The surface that this antibody Fv covered was largely helical, with a short loop running between helices, and it combined charged side chains with a hydrophobic patch. It belonged to a Cro/CI family transcriptional regulator from Anaerofustis, of which the sequence studied may be a single domain. All structures and effects on binding described here were computed rather than measured.

Target sequence: MKIIRKGGVKMQLRDSLNRRIVELCDERGLSINKLANMSAIPPTTVYSMFDGKCGNPSFKTIKMICDSLDMDIKDFFDSELFINLEKGFK

Starting Fv: VH: EVQLVQSGAEVKKPGESLKISCKGSGYDFTIYKIGWVRQMPGKGLEWMGYIFPVINFARYSEKFKVQVTISADKSISTAYLQWSSLKASDTAMYYCARIGPSPEGRRSLSVWGQGTLVTVSS VL: DIVMTQTPLSLSVTPGQPASISCRSSQSLVNIAGDNMLHWYLQKPGQSPQLLIYEASKRASGVPDRFSGSGSGTDFTLKISRVEAEDVGVYYCMQYRQLPFTFGQGTKVEIK

A model of the two together, with the target as the first chain:
């Protein structure tokens, strides 16, 4: 089947998670550092989330973010960013 | 010192493409968002969108979403604003600005480029 | 989009006299942490805009103490206690509560 361009380009899970965090910050008028502080996320974790040296944020980290934003985990993933992701193997 | 230096003024005709640049220096370019602001002749300031270079994530005001492309090249610390087909109504001054974290205020435009005047006329 | 309305749009001030600029938003600018998400910028003639007041009330680096910002929610005010010649230009409020960021129309300040 077809290769999707723009809006349909397959992304790695880490990239989509990072972009979703930025979306949520934008929506709520928060800086990334402010969100991390509200979520009790260590500063080193914040820096590594975006510099490419760390793998995916842990599920615990995502839960802590959701808790600080008073949102369900399902709502974190309710985004076009998570459709058509690159497969986790190969 | 933190600086944003923009490419020079442009005179273009309708239908031509254009890519203007904003080079950052004196800081880690990758971890700060770069916003673009339009100022039409005699008018106020208008937010266009931003690029967050470290994750290659651009977000647009709905008004500009289909009109321009915002991008960055991390290897040369440069953000870009690009049109595939210019219109006369694109005539304006275009500023880039770093969206700053503390201490100069969260999501503030604390460092601005000098502006790029784009003139589109037949 | 959040609409930002500035008044007045133009001010002509005798040197040494105070000036006051109002900025009103169509929605509250308070985020979930309780911050008032408003900045003020000054664009001097022929220059790029520059940050003047951040987070509604805090002066940016190098800004004289004759500038002050106040307000909360939907109503914000920039005051200049004694206008000087270097203060001429256009003053903009900007909300950063949500995207797209939006500016007021600008208030042009001139010296009589």

Residues are numbered sequentially along each chain, not by an antibody scheme. Binder residues carry the prefix VH or VL, and unprefixed residues belong to the target.

The first variant, VH F57I/VL N31D, was a predicted setback. In the starting design, VH F57 lay against R19, V22 and E23, while VL N31 hydrogen-bonded to the backbone of G29. The variant could not be placed reliably on the target, so its contacts were unknown, and neither mutation could be blamed alone.

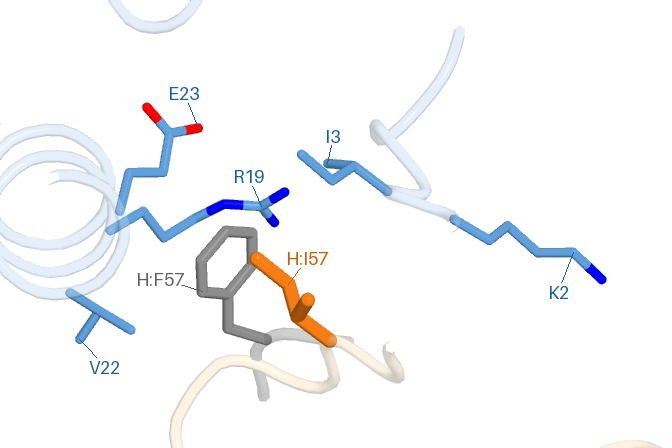
VH F57I near R19, V22 and E23, with the old side chain in gray, the new one in orange and target residues in blue. The close-ups each come from a single predicted structure, whose polar contacts are dashed; the text goes by what most predictions agree on, which may be fewer bonds.

Relative to the current lead, still the starting design, VH F52M/VH F57K was predicted to bind worse. It removed two aromatic rings from CDR-H2, including that of VH F52, which had rested on the hydrophobic V22, I32 and F50. Poorer packing was a plausible cause, but no dependable model of the complex emerged to confirm it.

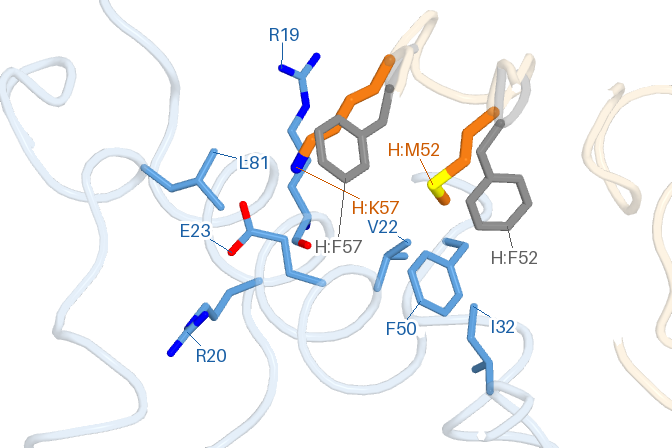
VH F52M/VH F57K laid onto the earlier design's pose, near R19, V22, E23, I32 and F50.

With VH I55D built into the Fv, the target was expected to find it a looser partner. The isoleucine had contacted N18, R19 and F50, and its backbone had hydrogen-bonded to R19. A short, charged aspartate would probably replace that nonpolar surface poorly, although this variant's position was also uncertain. The starting design was kept.

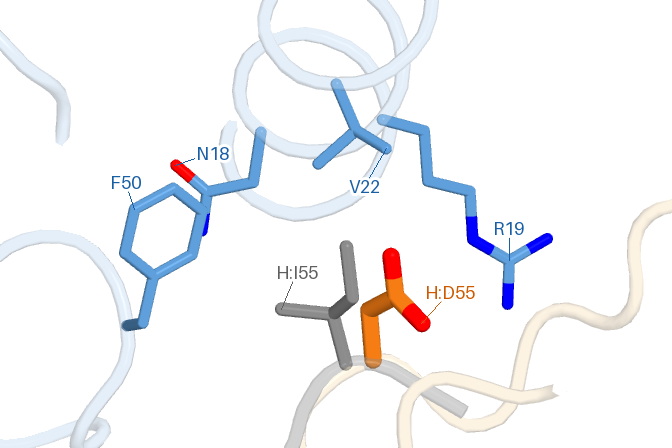
VH I55D superimposed on the earlier design's pose, beside N18, R19, V22 and F50.

For VH I31K/VH R106N, the prediction was a large improvement, and this variant became the current lead. Neither residue at VH position 31 made a persistent target contact in this comparison. In CDR-H3, the arginine had leaned on S31, whereas the asparagine only grazed it. These contacts did not explain the gain, and neither mutation was tested alone.

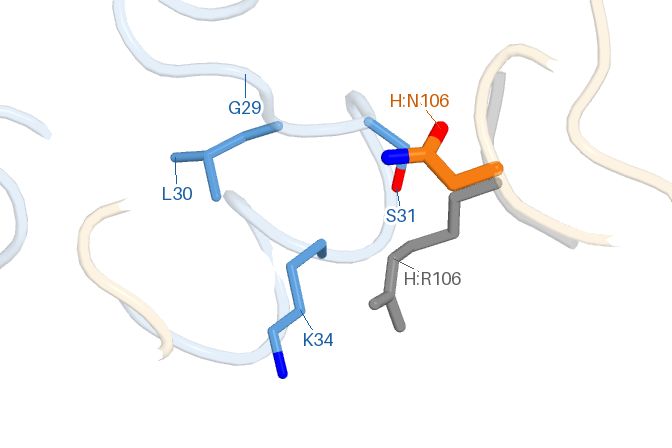
VH R106N beside G29, L30, S31 and K34.

Compared with the current lead, VH V54I was predicted to bind better and was carried forward. Valine had touched F50, and the longer isoleucine reached D51 as well. Its neighbour VH I55 gained contact with V22, while VH R107 lost a salt bridge to D26. Fuller packing of CDR-H2 may have accounted for the benefit in this background.

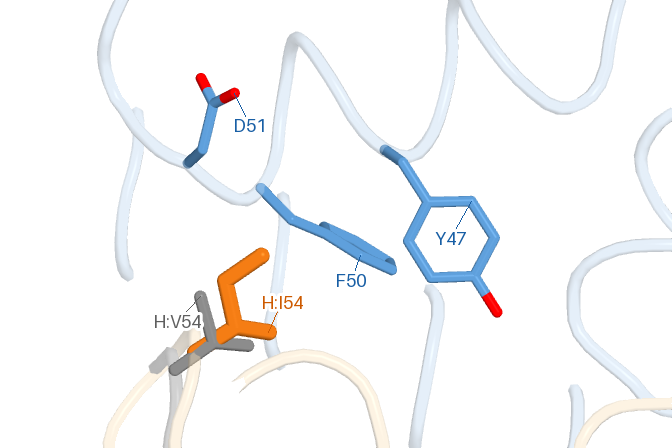
VH V54I beside Y47, F50 and D51.

Introducing VH P101D was expected to give the target a tighter partner, and this mutation was also retained. The CDR-H3 proline had no lasting contact, but aspartate hydrogen-bonded to S31 and the backbone of N33 and lay against N33. Its carboxylate apparently supplied acceptors that proline could not. The salt bridge from VH R107 to D26 also returned, and VL I32 gained contact with R28.

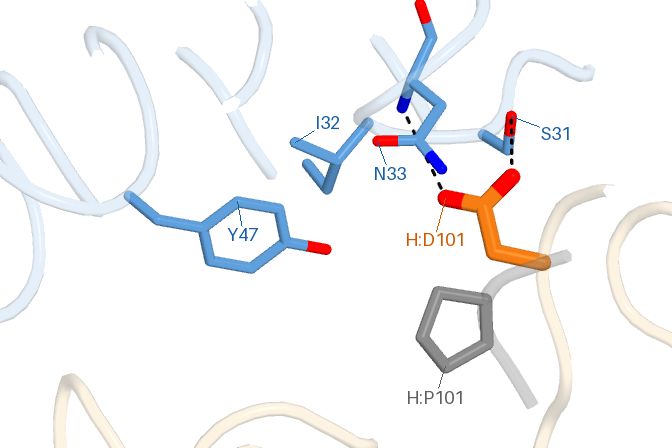
VH P101D beside target S31, I32, N33 and Y47.

VL I32Q amounted to a neutral change in predicted binding and was not adopted. The CDR-L1 isoleucine had sat against R28, L30 and M38. Glutamine still touched L30 and M38, and it hydrogen-bonded to R28 and the backbone of S68. The cost of taking a polar amide out of water may have offset these bonds.

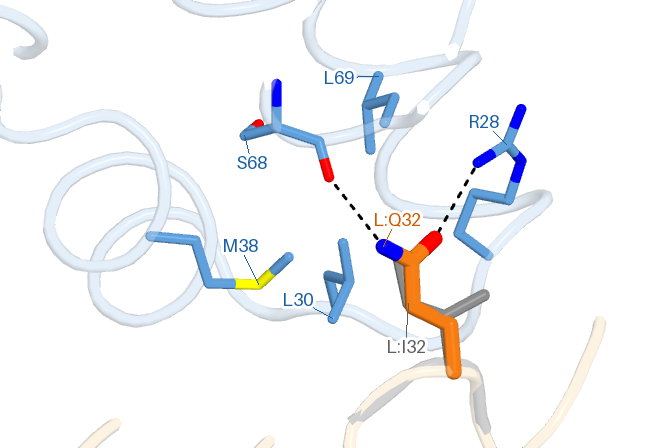
VL I32Q among R28, L30, M38, S68 and L69.

Against the current lead, VL Y96T was computed to bind better, and it was kept. The CDR-L3 tyrosine had no stable target contact, and threonine merely brushed G29. Elsewhere, VH F52 gained packing with target I32, VH D101 a hydrogen bond to Y47, and VH S102 a backbone hydrogen bond to N33. VH R107 lost its salt bridge to D26, and VL M37 its contact with G29. The benefit was probably indirect, with the smaller side chain letting the loops settle differently.

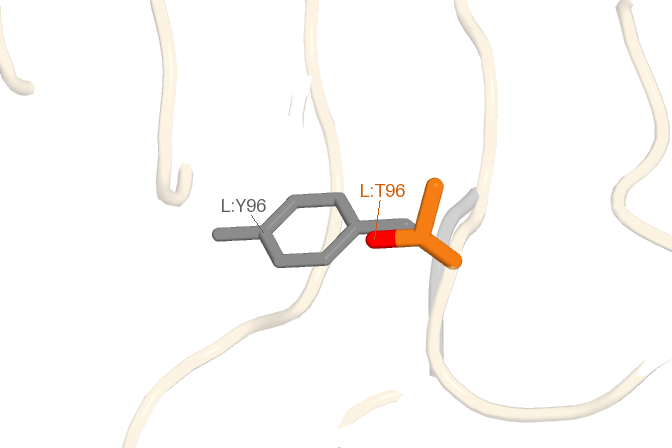
VL Y96T, with no target residue near enough to be drawn.

An Fv carrying VH D101E was expected to be an essentially unchanged partner, so aspartate stayed. Glutamate preserved the hydrogen bonds to S31 and the N33 backbone, gave up the bond to Y47 and reached the backbone of target I32. Either acidic side chain appeared able to serve this polar site.

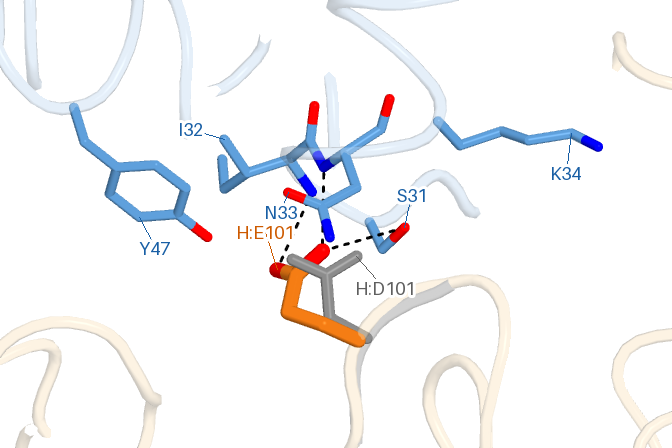
VH D101E near target S31, I32, N33, K34 and Y47.

The computed result for VH I55G was a setback, and isoleucine was retained. In the current lead it spanned N18, R19, V22 and F50, whereas glycine made no sustained contact. The loss of side-chain packing was the simplest explanation, and it agreed with the earlier aspartate result.

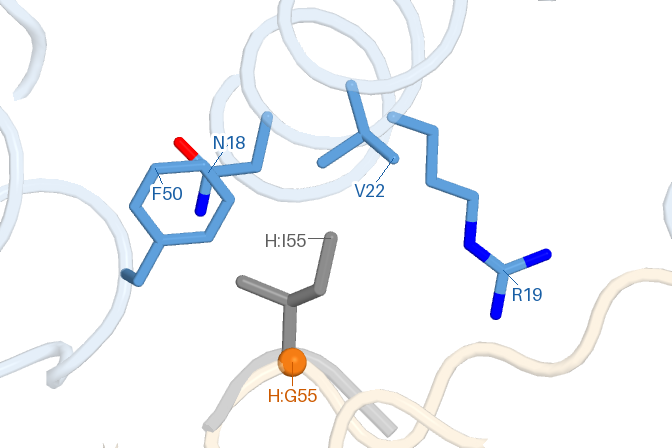
VH I55G beside N18, R19, V22 and F50.

Relative to the current lead, VH F57Y was predicted to bind about equally well and was set aside. Both rings lay against R19 and V22, suggesting that the added hydroxyl neither disturbed this packing nor contributed much.

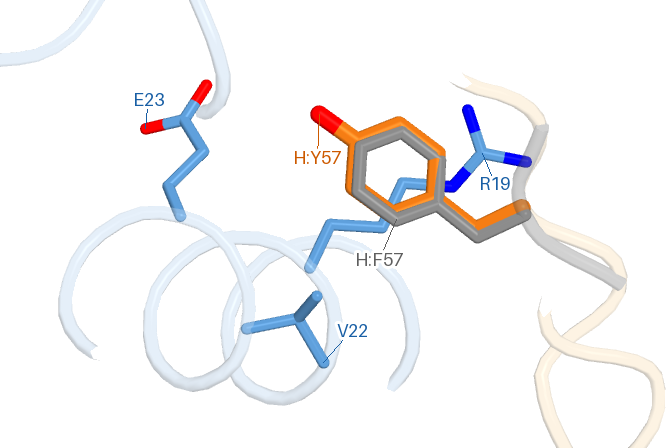
VH F57Y beside R19, V22 and E23.

With the reversion VH I54V, the target was expected to hold the Fv about as tightly as before. Valine now touched both F50 and D51, as isoleucine did. VH K31 gained a backbone hydrogen bond to Y47, and VL I32 lost contact with R28. The earlier advantage of isoleucine thus seemed to depend on the surrounding design, although it remained in the current lead.

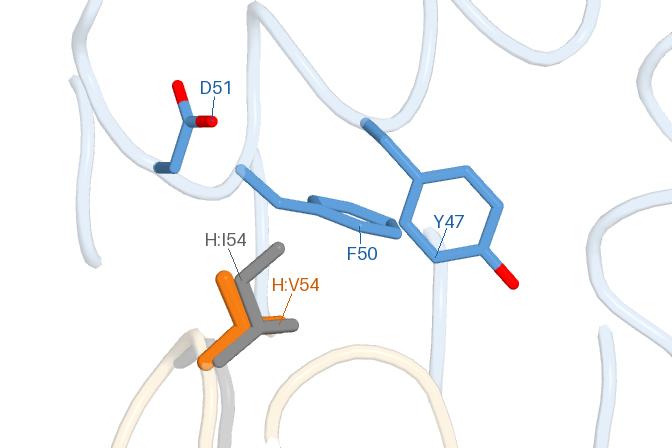
VH I54V beside Y47, F50 and D51.

VH Y50F was neutral in the predictions and was not carried forward. The CDR-H2 tyrosine had both touched and hydrogen-bonded to D26, and phenylalanine kept only the packing. The hydroxyl appeared dispensable, perhaps because D26 had other polar partners in the Fv.

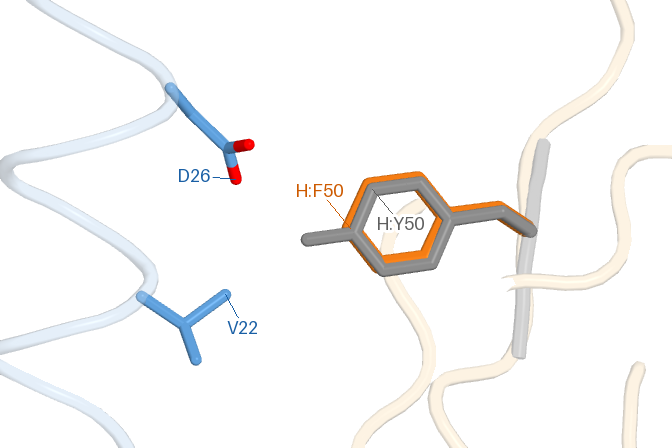
VH Y50F beside V22 and D26.

Set against the current lead, VL L99R was modelled as binding much the same, and leucine stayed. Arginine maintained the CDR-L3 contact with D26 and added a salt bridge, while VH R107 also paired with D26 again. More positive charge around this already well-partnered carboxylate seemed to bring little.

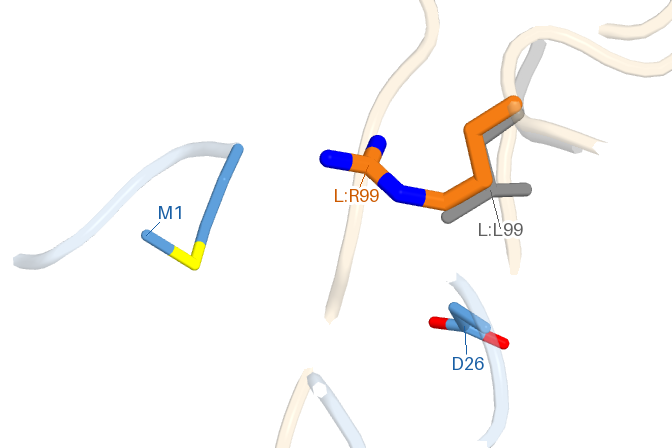
VL L99R near M1 and D26.

Engineering VH I55E into the Fv was predicted to make it a looser partner, and the variant was dropped. Glutamate hydrogen-bonded to N18 and still touched F50, but the packing with R19 and V22 disappeared, as did the backbone hydrogen bond from VH N56 to R19. New contacts from VH S102 to N33 and K34 evidently did not compensate. Together with aspartate and glycine, this pointed to a need for nonpolar bulk.

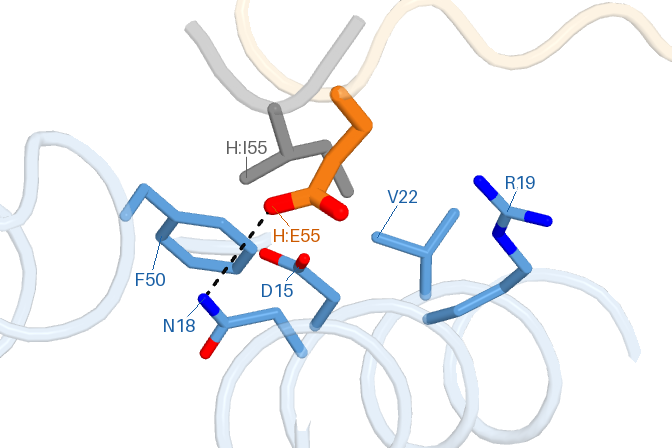
VH I55E among D15, N18, R19, V22 and F50.

For VH R59K, the computed outcome was a neutral change, leaving the current lead in place. Arginine had formed a salt bridge with D26, whereas lysine made no consistent contact, and the VH N56 backbone bond to R19 was lost too. This salt bridge therefore appeared to contribute little on balance.

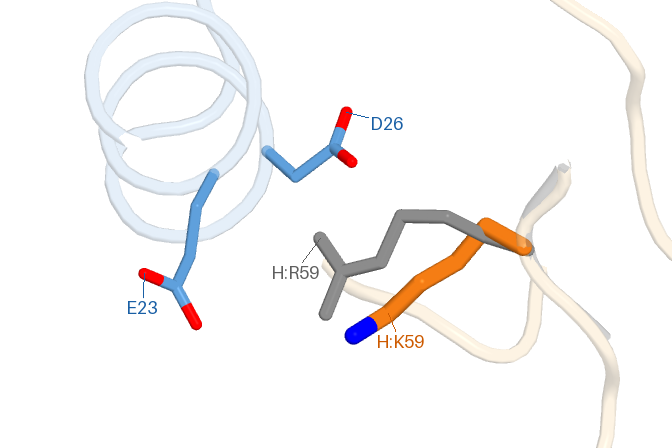
VH R59K near E23 and D26.

The best design in the series combined VH I31K/V54I/P101D/R106N with VL Y96T. It was predicted to bind far better than the starting Fv, and its interface was modelled with confidence.

Final Fv: VH: EVQLVQSGAEVKKPGESLKISCKGSGYDFTKYKIGWVRQMPGKGLEWMGYIFPIINFARYSEKFKVQVTISADKSISTAYLQWSSLKASDTAMYYCARIGDSPEGNRSLSVWGQGTLVTVSS VL: DIVMTQTPLSLSVTPGQPASISCRSSQSLVNIAGDNMLHWYLQKPGQSPQLLIYEASKRASGVPDRFSGSGSGTDFTLKISRVEAEDVGVYYCMQTRQLPFTFGQGTKVEIK

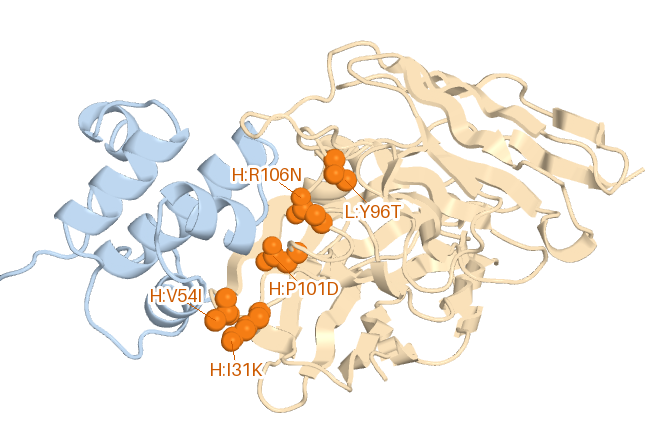
The whole final complex, with the target in pale blue, the binder in pale orange and side chains that differ from the start as orange spheres.

Overall, the predictions favored a hydrophobic CDR-H2 over the patch around R19, V22 and F50. The clearest preference was for isoleucine at VH 55, where glycine and both acids weakened predicted binding. VH 54 accepted isoleucine or valine in the later background, and VH 57 accepted phenylalanine or tyrosine. Keeping rings at VH 52 and VH 57 appeared prudent, although they were removed only in double mutants.

At the polar site around S31 and N33, the predictions favored an acidic residue at VH 101. They also preferred threonine to tyrosine at VL 96, and the pair VH K31 and VH N106, which in the final model met Y47 and S31 respectively. VH R107, VL N31 and VL R97 hydrogen-bonded to the target backbone between E27 and L30, and VH K33 paired with D26, though none of these was mutated alone. Adding or removing individual polar contacts at D26 made little predicted difference. The favored binder thus combined nonpolar packing from CDR-H2, a carboxylate in CDR-H3 and a small residue at VL 96, while avoiding negative charge or a missing side chain at VH 55.